A leucine near the C-terminal end of the target, an FCP1 homology domain-containing protein from Bacteroidota, offered a hydrophobic foothold among mostly polar neighbours. The starting nanobody covered this leucine and reached across to the end of a helix from the target's N-terminal region. All structures were predicted, and the effect of each edit on binding was inferred from how the modelled interface scored, without experimental measurement.

Target sequence: MIRLYLDIDGVLLTAKHTQAAPNVDEFVAFVTANFECYWLTTHCKSNSDSALNYLSHFLLPETLEKLRQSVQPTSWDTLKTEAINLNSDFYWLDDQPFQSEISYLQRNDVGNRLLIVNLNRPNELLTVQATLQQKLHVELQS

Starting nanobody: QVQLVESGGGLVQPGRSLRLSCAASGYTISYALLAWYRQAPGKQRELVASISSDGSTEYADSVKGRFTISRDNGKNTVYLQMNSLKPEDTAVYYCNVGARRYWGQGTQVTVSS

Co-folded model of the target and the binder:
Amino acid sequence: MIRLYLDIDGVLLTAKHTQAAPNVDEFVAFVTANFECYWLTTHCKSNSDSALNYLSHFLLPETLEKLRQSVQPTSWDTLKTEAINLNSDFYWLDDQPFQSEISYLQRNDVGNRLLIVNLNRPNELLTVQATLQQKLHVELQS
Amino acid sequence: QVQLVESGGGLVQPGRSLRLSCAASGYTISYALLAWYRQAPGKQRELVASISSDGSTEYADSVKGRFTISRDNGKNTVYLQMNSLKPEDTAVYYCNVGARRYWGQGTQVTVSS
């Protein structure tokens, strides 16, 4: 299965005037059904409870339950790239990765596995979903 | 616990039709990518058809125009309509839910004169 590393702020929640991202309920239902999902966020410190508690203020209970059941925690110290298995088939959704993280992925020939999310774009999560759907079709053919 | 139950396989003559069904329980398929794979003896498992949650489909070149994948989210079931069957379609057919996440046990399709 393809691994999907998820940030929260700027991906599932808007970064300014924090609220649920537009179309987040459909997006969560899609990614939790089709990917091996991992938290890659400052809200996760080796278990998912902190991330889920934060999200509980903004997301519908049904959507939160899908995340609780399906998204696995990660552990990292300084850079999110510490938690990424570079030898896996993966994508990483983040709105503001550090330049050092971008460069690290590029040096390892996996720079195209980072998908930068901008929730200021209309229908951004639906566009990201369509991109991921295309990646799933390609993966099934191999 | 998720269970996928395939049915509709069997022995048929060339040129005939079969319809495979895969009913899911313990899992709601509405947002899942659904697929049928097949494996003939001594060969690798291959993708036959897939259908996304938005209804878009993909087919292996060897089955285009003959096979149709469909989904019924209300019945939590995926189908494969197989028309104009050929001996080379002989295989065990597996349903797959959630982009390789869940697999059925398989159903045998044998096309022989």

Residues were numbered sequentially along each chain, without an antibody numbering scheme. Each variant was built on and compared with the template, the best design up to that point.

The first variant carried S50N in CDR2, where the serine had hydrogen-bonded to target H137. It scored far below the template, and no reliable binding pose emerged. Asparagine can also donate and accept hydrogen bonds, so its extra bulk was a likelier problem than its polarity.

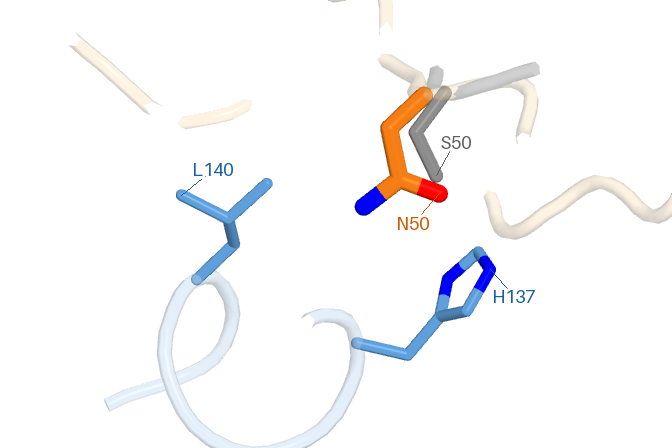
Close-up of S50N with target H137 and L140, showing the old side chain in gray, the new one in orange and target residues in blue. Here and below, any dashes link polar atoms that lie close in one sampled model; a bond that most other predictions lack is treated as absent in the text.

G98L added a side chain to a CDR3 glycine that only grazed target M1, A33 and N34. Predicted affinity decreased sharply, and the complex could not be modelled with confidence. The sparse contacts may have concealed a tight space, or the loop may have needed a backbone conformation that favors glycine.

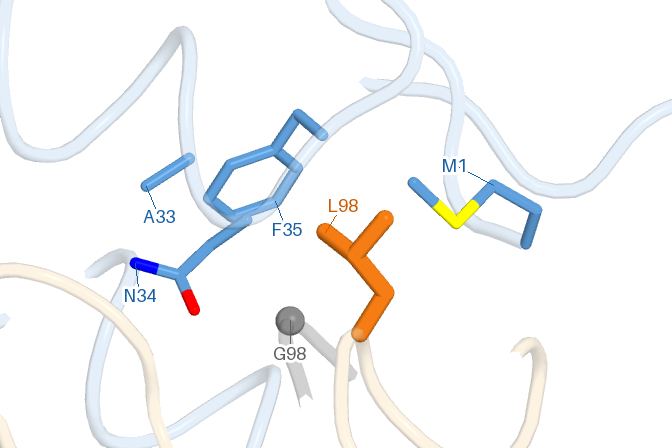
Close-up of G98L with target M1, A33, N34 and F35.

In CDR1, Y27R replaced a tyrosine that hydrogen-bonded to the backbone of target A33. The modelled interface improved, and this variant became the template. The arginine bonded to the backbone of target T32 instead, plausibly because exposed carbonyls at a helix end suit a positively charged donor.

Other contacts shifted as well. Binder S52 took over the hydrogen bond to target H137 from binder S50, and binder A99 settled against target L136 and E139. Binder L47 and S52 lost their packing on target Q141 and Q133, respectively. The gain could therefore not be assigned to a single contact.

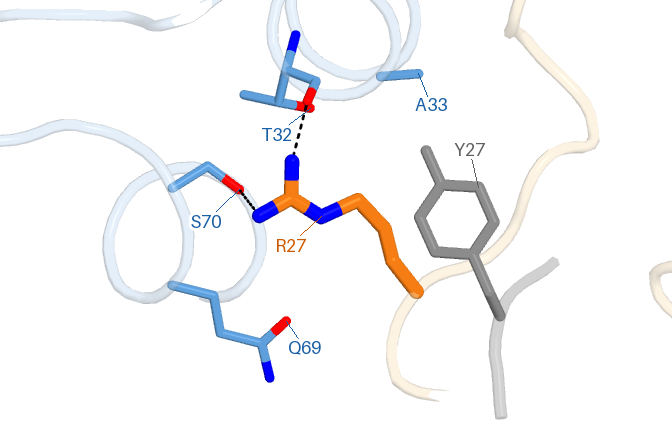
Close-up of Y27R with target T32, A33, Q69 and S70.

G98R returned to the CDR3 glycine, now in marginal contact with target A33, N34 and L136. The variant underperformed badly in silico and yielded no dependable pose. A flexible, charged side chain was tolerated no better than leucine, which suggested a limit of space or backbone geometry.

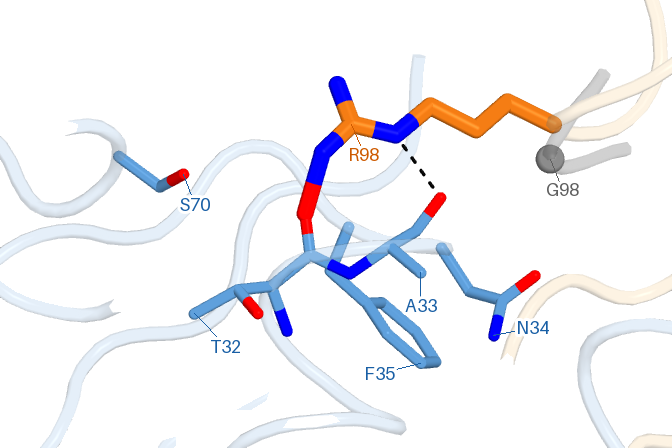
Close-up of G98R with target T32, A33, N34, F35 and S70.

Y31T shortened a CDR1 residue that packed against target A29 and hydrogen-bonded through its own backbone to target N34. By the score, it was far inferior to the template, and its placement on the target was uncertain. Threonine retained a hydroxyl but probably could not cover the helix surface as the ring had.

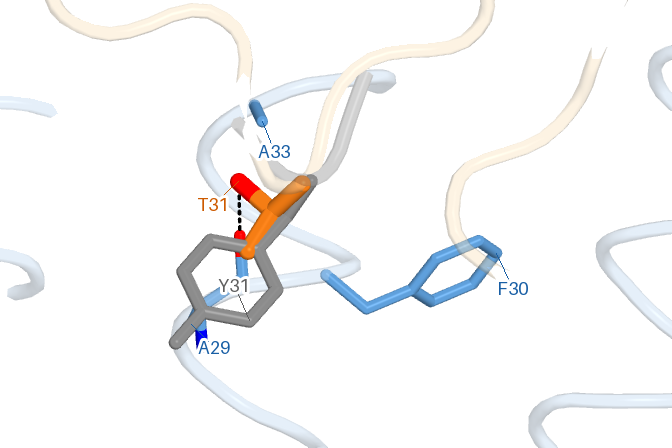
Close-up of Y31T with target A29, F30 and A33.

Y31V put a purely hydrophobic side chain in place of the same tyrosine, which lay on target A29. The modelled interface deteriorated severely, again without a credible pose. Valine and threonine are both short and β-branched, so lost reach or a disturbed backbone bond to target N34 could account for both results.

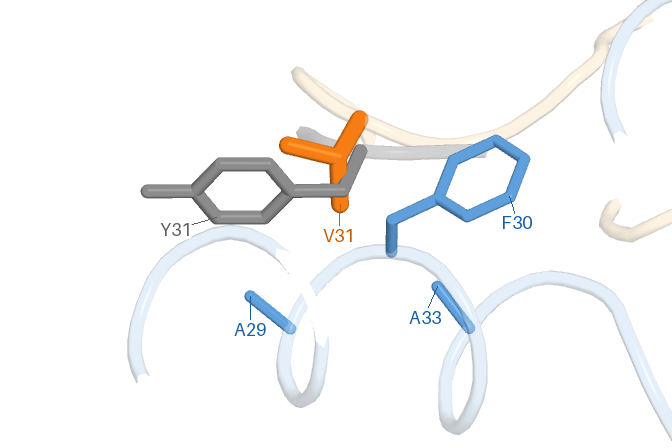
Close-up of Y31V with target A29, F30 and A33.

G98Y introduced an aromatic ring at the glycine bordering target A33, N34 and L136. This variant fell far below the template in score and could not be placed reliably. Aliphatic, charged and aromatic replacements had all fared alike, consistent with a position that had no room for a large side chain.

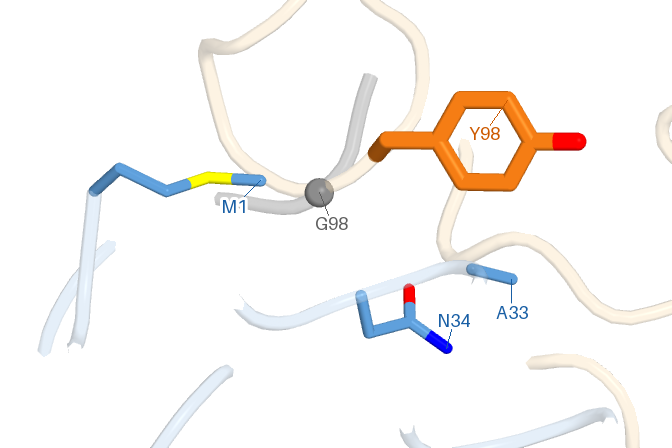
Close-up of G98Y with target M1, A33 and N34.

S52Q lengthened a CDR2 serine that hydrogen-bonded to target Q133 and H137 in the template. Predicted affinity decreased. The glutamine packed on target Q133 and bonded to its backbone, but the bond to H137 disappeared. Binder A35 and E58 gained packing on target L140 and H137, respectively, while binder A99 lost its packing on target E139 and L140. The longer side chain may have shifted the nanobody at the expense of CDR3.

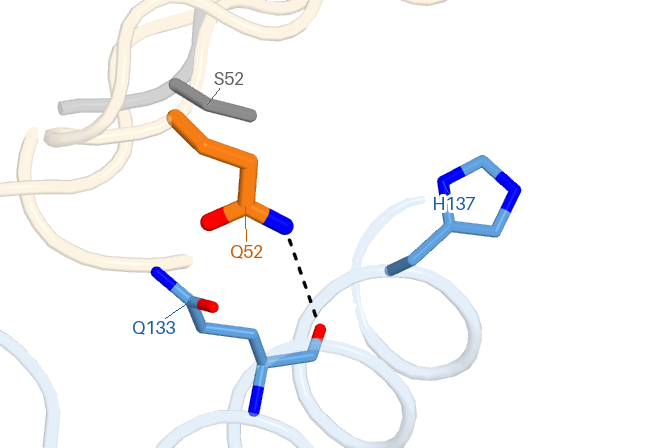
Close-up of S52Q with target Q133 and H137.

In CDR3, R100K exchanged one basic residue for another. The arginine had packed on target E139 and S142, forming a salt bridge with the former and a hydrogen bond to the backbone of the latter. The variant outperformed the template in silico and replaced it. The lysine made no salt bridge, but it bonded to the backbones of target E139 and S142, formed a further hydrogen bond to S142, and packed on E139 and L140. Its compact ammonium group may have fitted better among the oxygens at the end of the target chain.

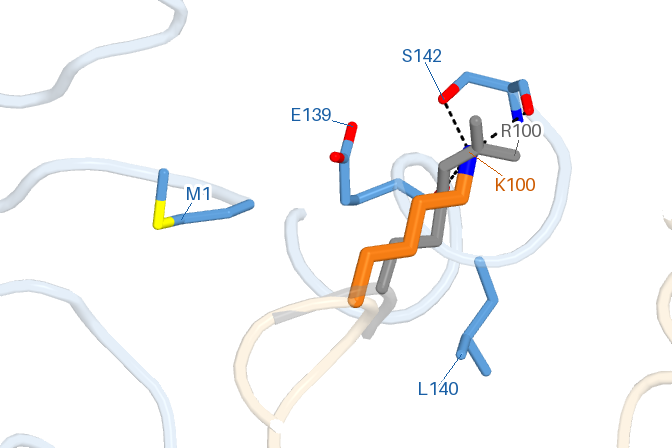
Close-up of R100K with target M1, E139, L140 and S142.

K100Q removed the charge from this lysine, which lay along target E139 and L140 and bonded to E139 and S142. The result was inferior by the score. Glutamine preserved the bonds to the target backbone but lost the packing and the additional bond to S142, and binder L33 no longer packed on target H137. Backbone hydrogen bonds alone apparently could not substitute for the length and charge of lysine.

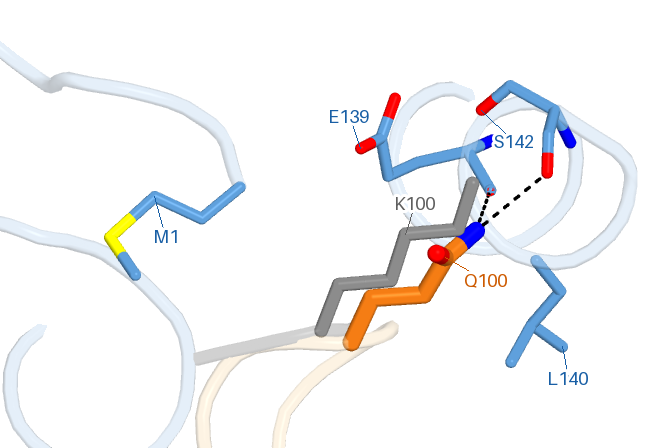
Close-up of K100Q with target M1, E139, L140 and S142.

L33R altered a CDR1 leucine that rested on target L136, H137 and L140 and bonded through its backbone to target N34. Predicted affinity dropped steeply, and no trustworthy complex was obtained. Burying a long, charged side chain against the target's leucines would probably have been costly in both space and desolvation.

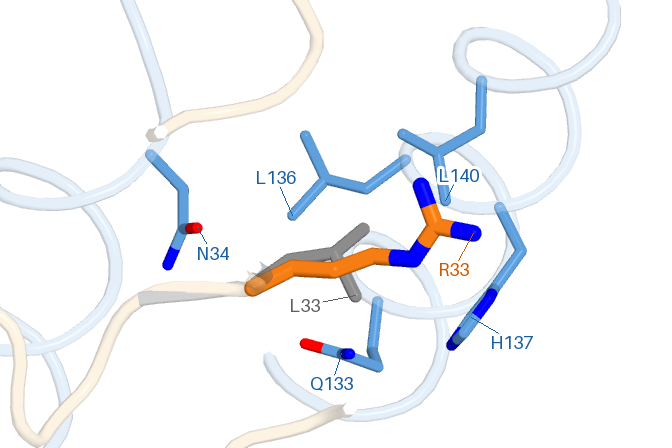
Close-up of L33R, laid onto the template's pose, with target N34, Q133, L136, H137 and L140.

R101Q changed a CDR3 arginine that packed on target F35 and hydrogen-bonded to the backbones of target T32 and F35. It scored below the template. The glutamine kept the bond to F35 and packed on target M1, but gave up the bond to T32 and the packing on F35. The longer reach and multiple donors of arginine seemed better suited to bridging the helix end and the following loop.

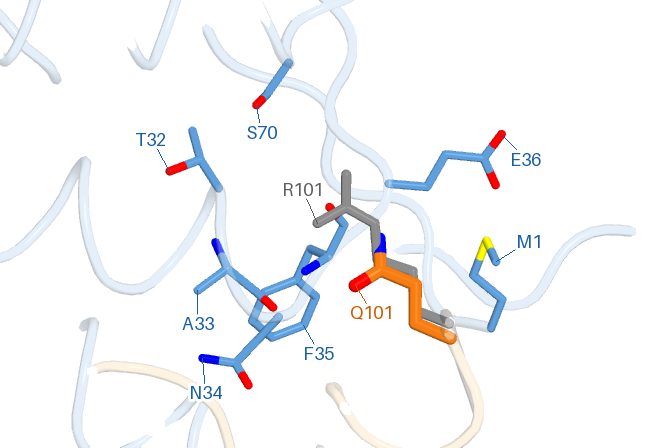
Close-up of R101Q with target M1, T32, A33, N34, F35 and E36.

E58Y replaced a CDR2 glutamate that made only glancing contact with target H137. The score was essentially unchanged, and the template was retained. The tyrosine merely brushed target Q141, suggesting a peripheral position where neither charge nor an aromatic ring contributed much.

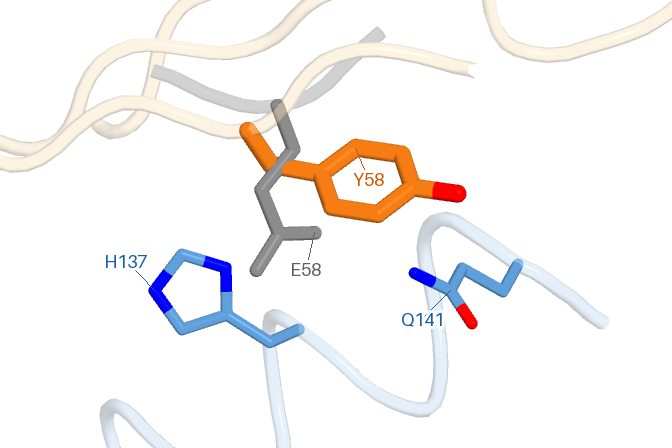
Close-up of E58Y with target H137 and Q141.

R27H revisited CDR1, where the arginine hydrogen-bonded to target S70 and the backbone of target T32. Predicted affinity increased, and the edit was carried forward. The histidine bonded to the backbone of target A33, as the original tyrosine had, and also packed against that residue. A compact ring that combined bonding with packing may have suited the helix end better than either longer side chain.

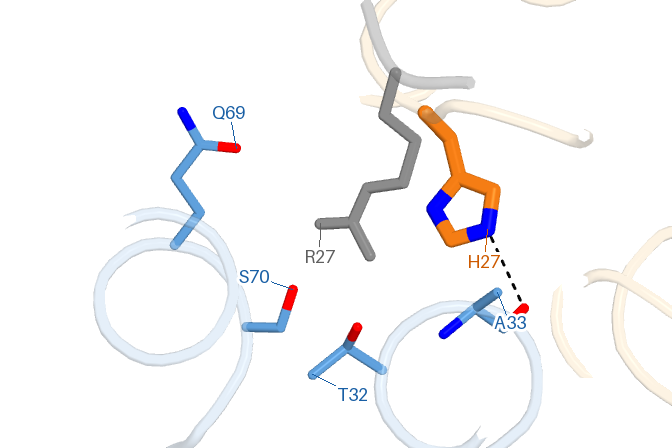
Close-up of R27H with target T32, A33, Q69 and S70.

K100R restored the original CDR3 residue in the new template, replacing the lysine that engaged target E139, L140 and S142. The modelled interface deteriorated. Arginine regained the salt bridge to target E139, packed on E139 and L140, and kept the bond to the S142 backbone, but lacked the lysine's other hydrogen bonds. With lysine preferred in both backgrounds, its bonding pattern appeared to matter more than the salt bridge.

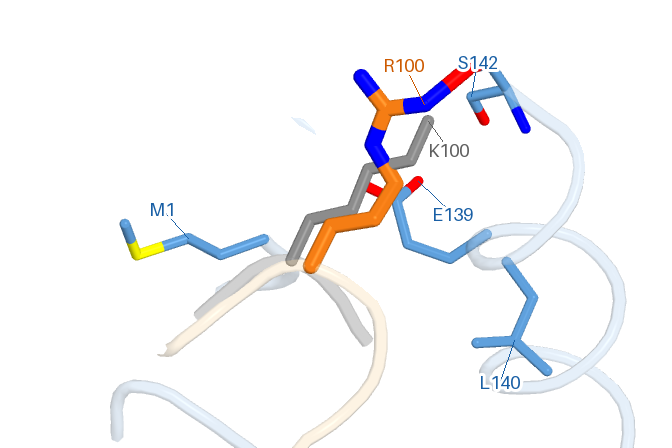
Close-up of K100R with target M1, E139, L140 and S142.

S50L enlarged the CDR2 serine, which by then made only faint contact with target L140. The variant was far inferior by the score. The leucine did pack on target L140, as did binder A35, and binder E58 gained a hydrogen bond to target H137. These added contacts did not explain the decline, although the similar result with asparagine suggested that the position needed a small residue.

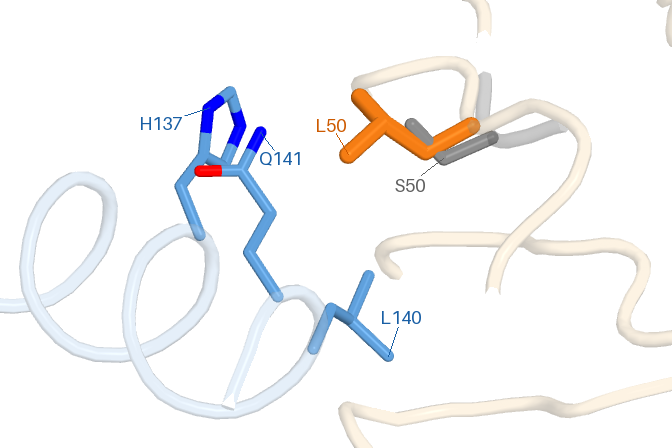
Close-up of S50L with target H137, L140 and Q141.

The best design overall carried Y27H+R100K relative to the starting nanobody. It scored far above the start, and its interface was predicted with confidence.

Final nanobody: QVQLVESGGGLVQPGRSLRLSCAASGHTISYALLAWYRQAPGKQRELVASISSDGSTEYADSVKGRFTISRDNGKNTVYLQMNSLKPEDTAVYYCNVGAKRYWGQGTQVTVSS

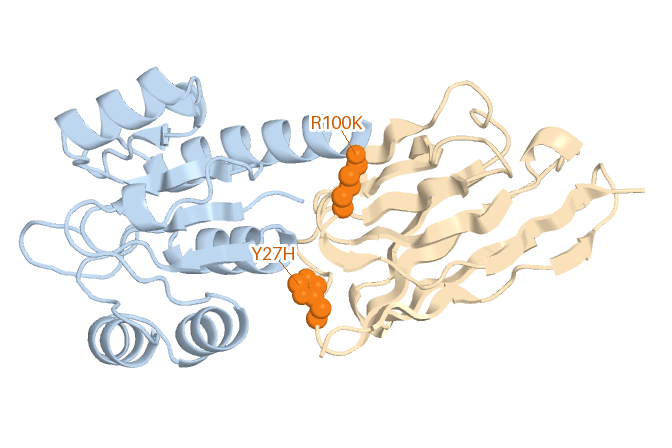
The whole final complex, with the target in pale blue, the binder in pale orange and the side chains that differ from the start as orange spheres.

Taken together, the predictions favored a binder that covered the target's C-terminal helix with nonpolar side chains and supplied hydrogen-bond donors to the exposed backbone nearby. Binder L33 and A99 lay against target L136 and L140, and framework residues Y37 and L47 also packed on L140, although only L33 among these was varied. Binder S52 provided a short polar link to target H137, while lysine at binder position 100 suited target E139 and S142 better than arginine or glutamine.

Around the other helix, the models favored the aromatic ring of binder Y31 over target A29 and F30, a compact histidine at binder position 27 against target A33, and arginine at binder position 101 to reach the backbones of target T32 and F35. The backbones of binder Y31 and L33 secured target N34. The changes to avoid, by these predictions, were bulky residues at binder G98, enlargement of S50 or S52, short branched replacements for Y31, arginine in place of L33, and loss of the basic side chains at positions 100 and 101.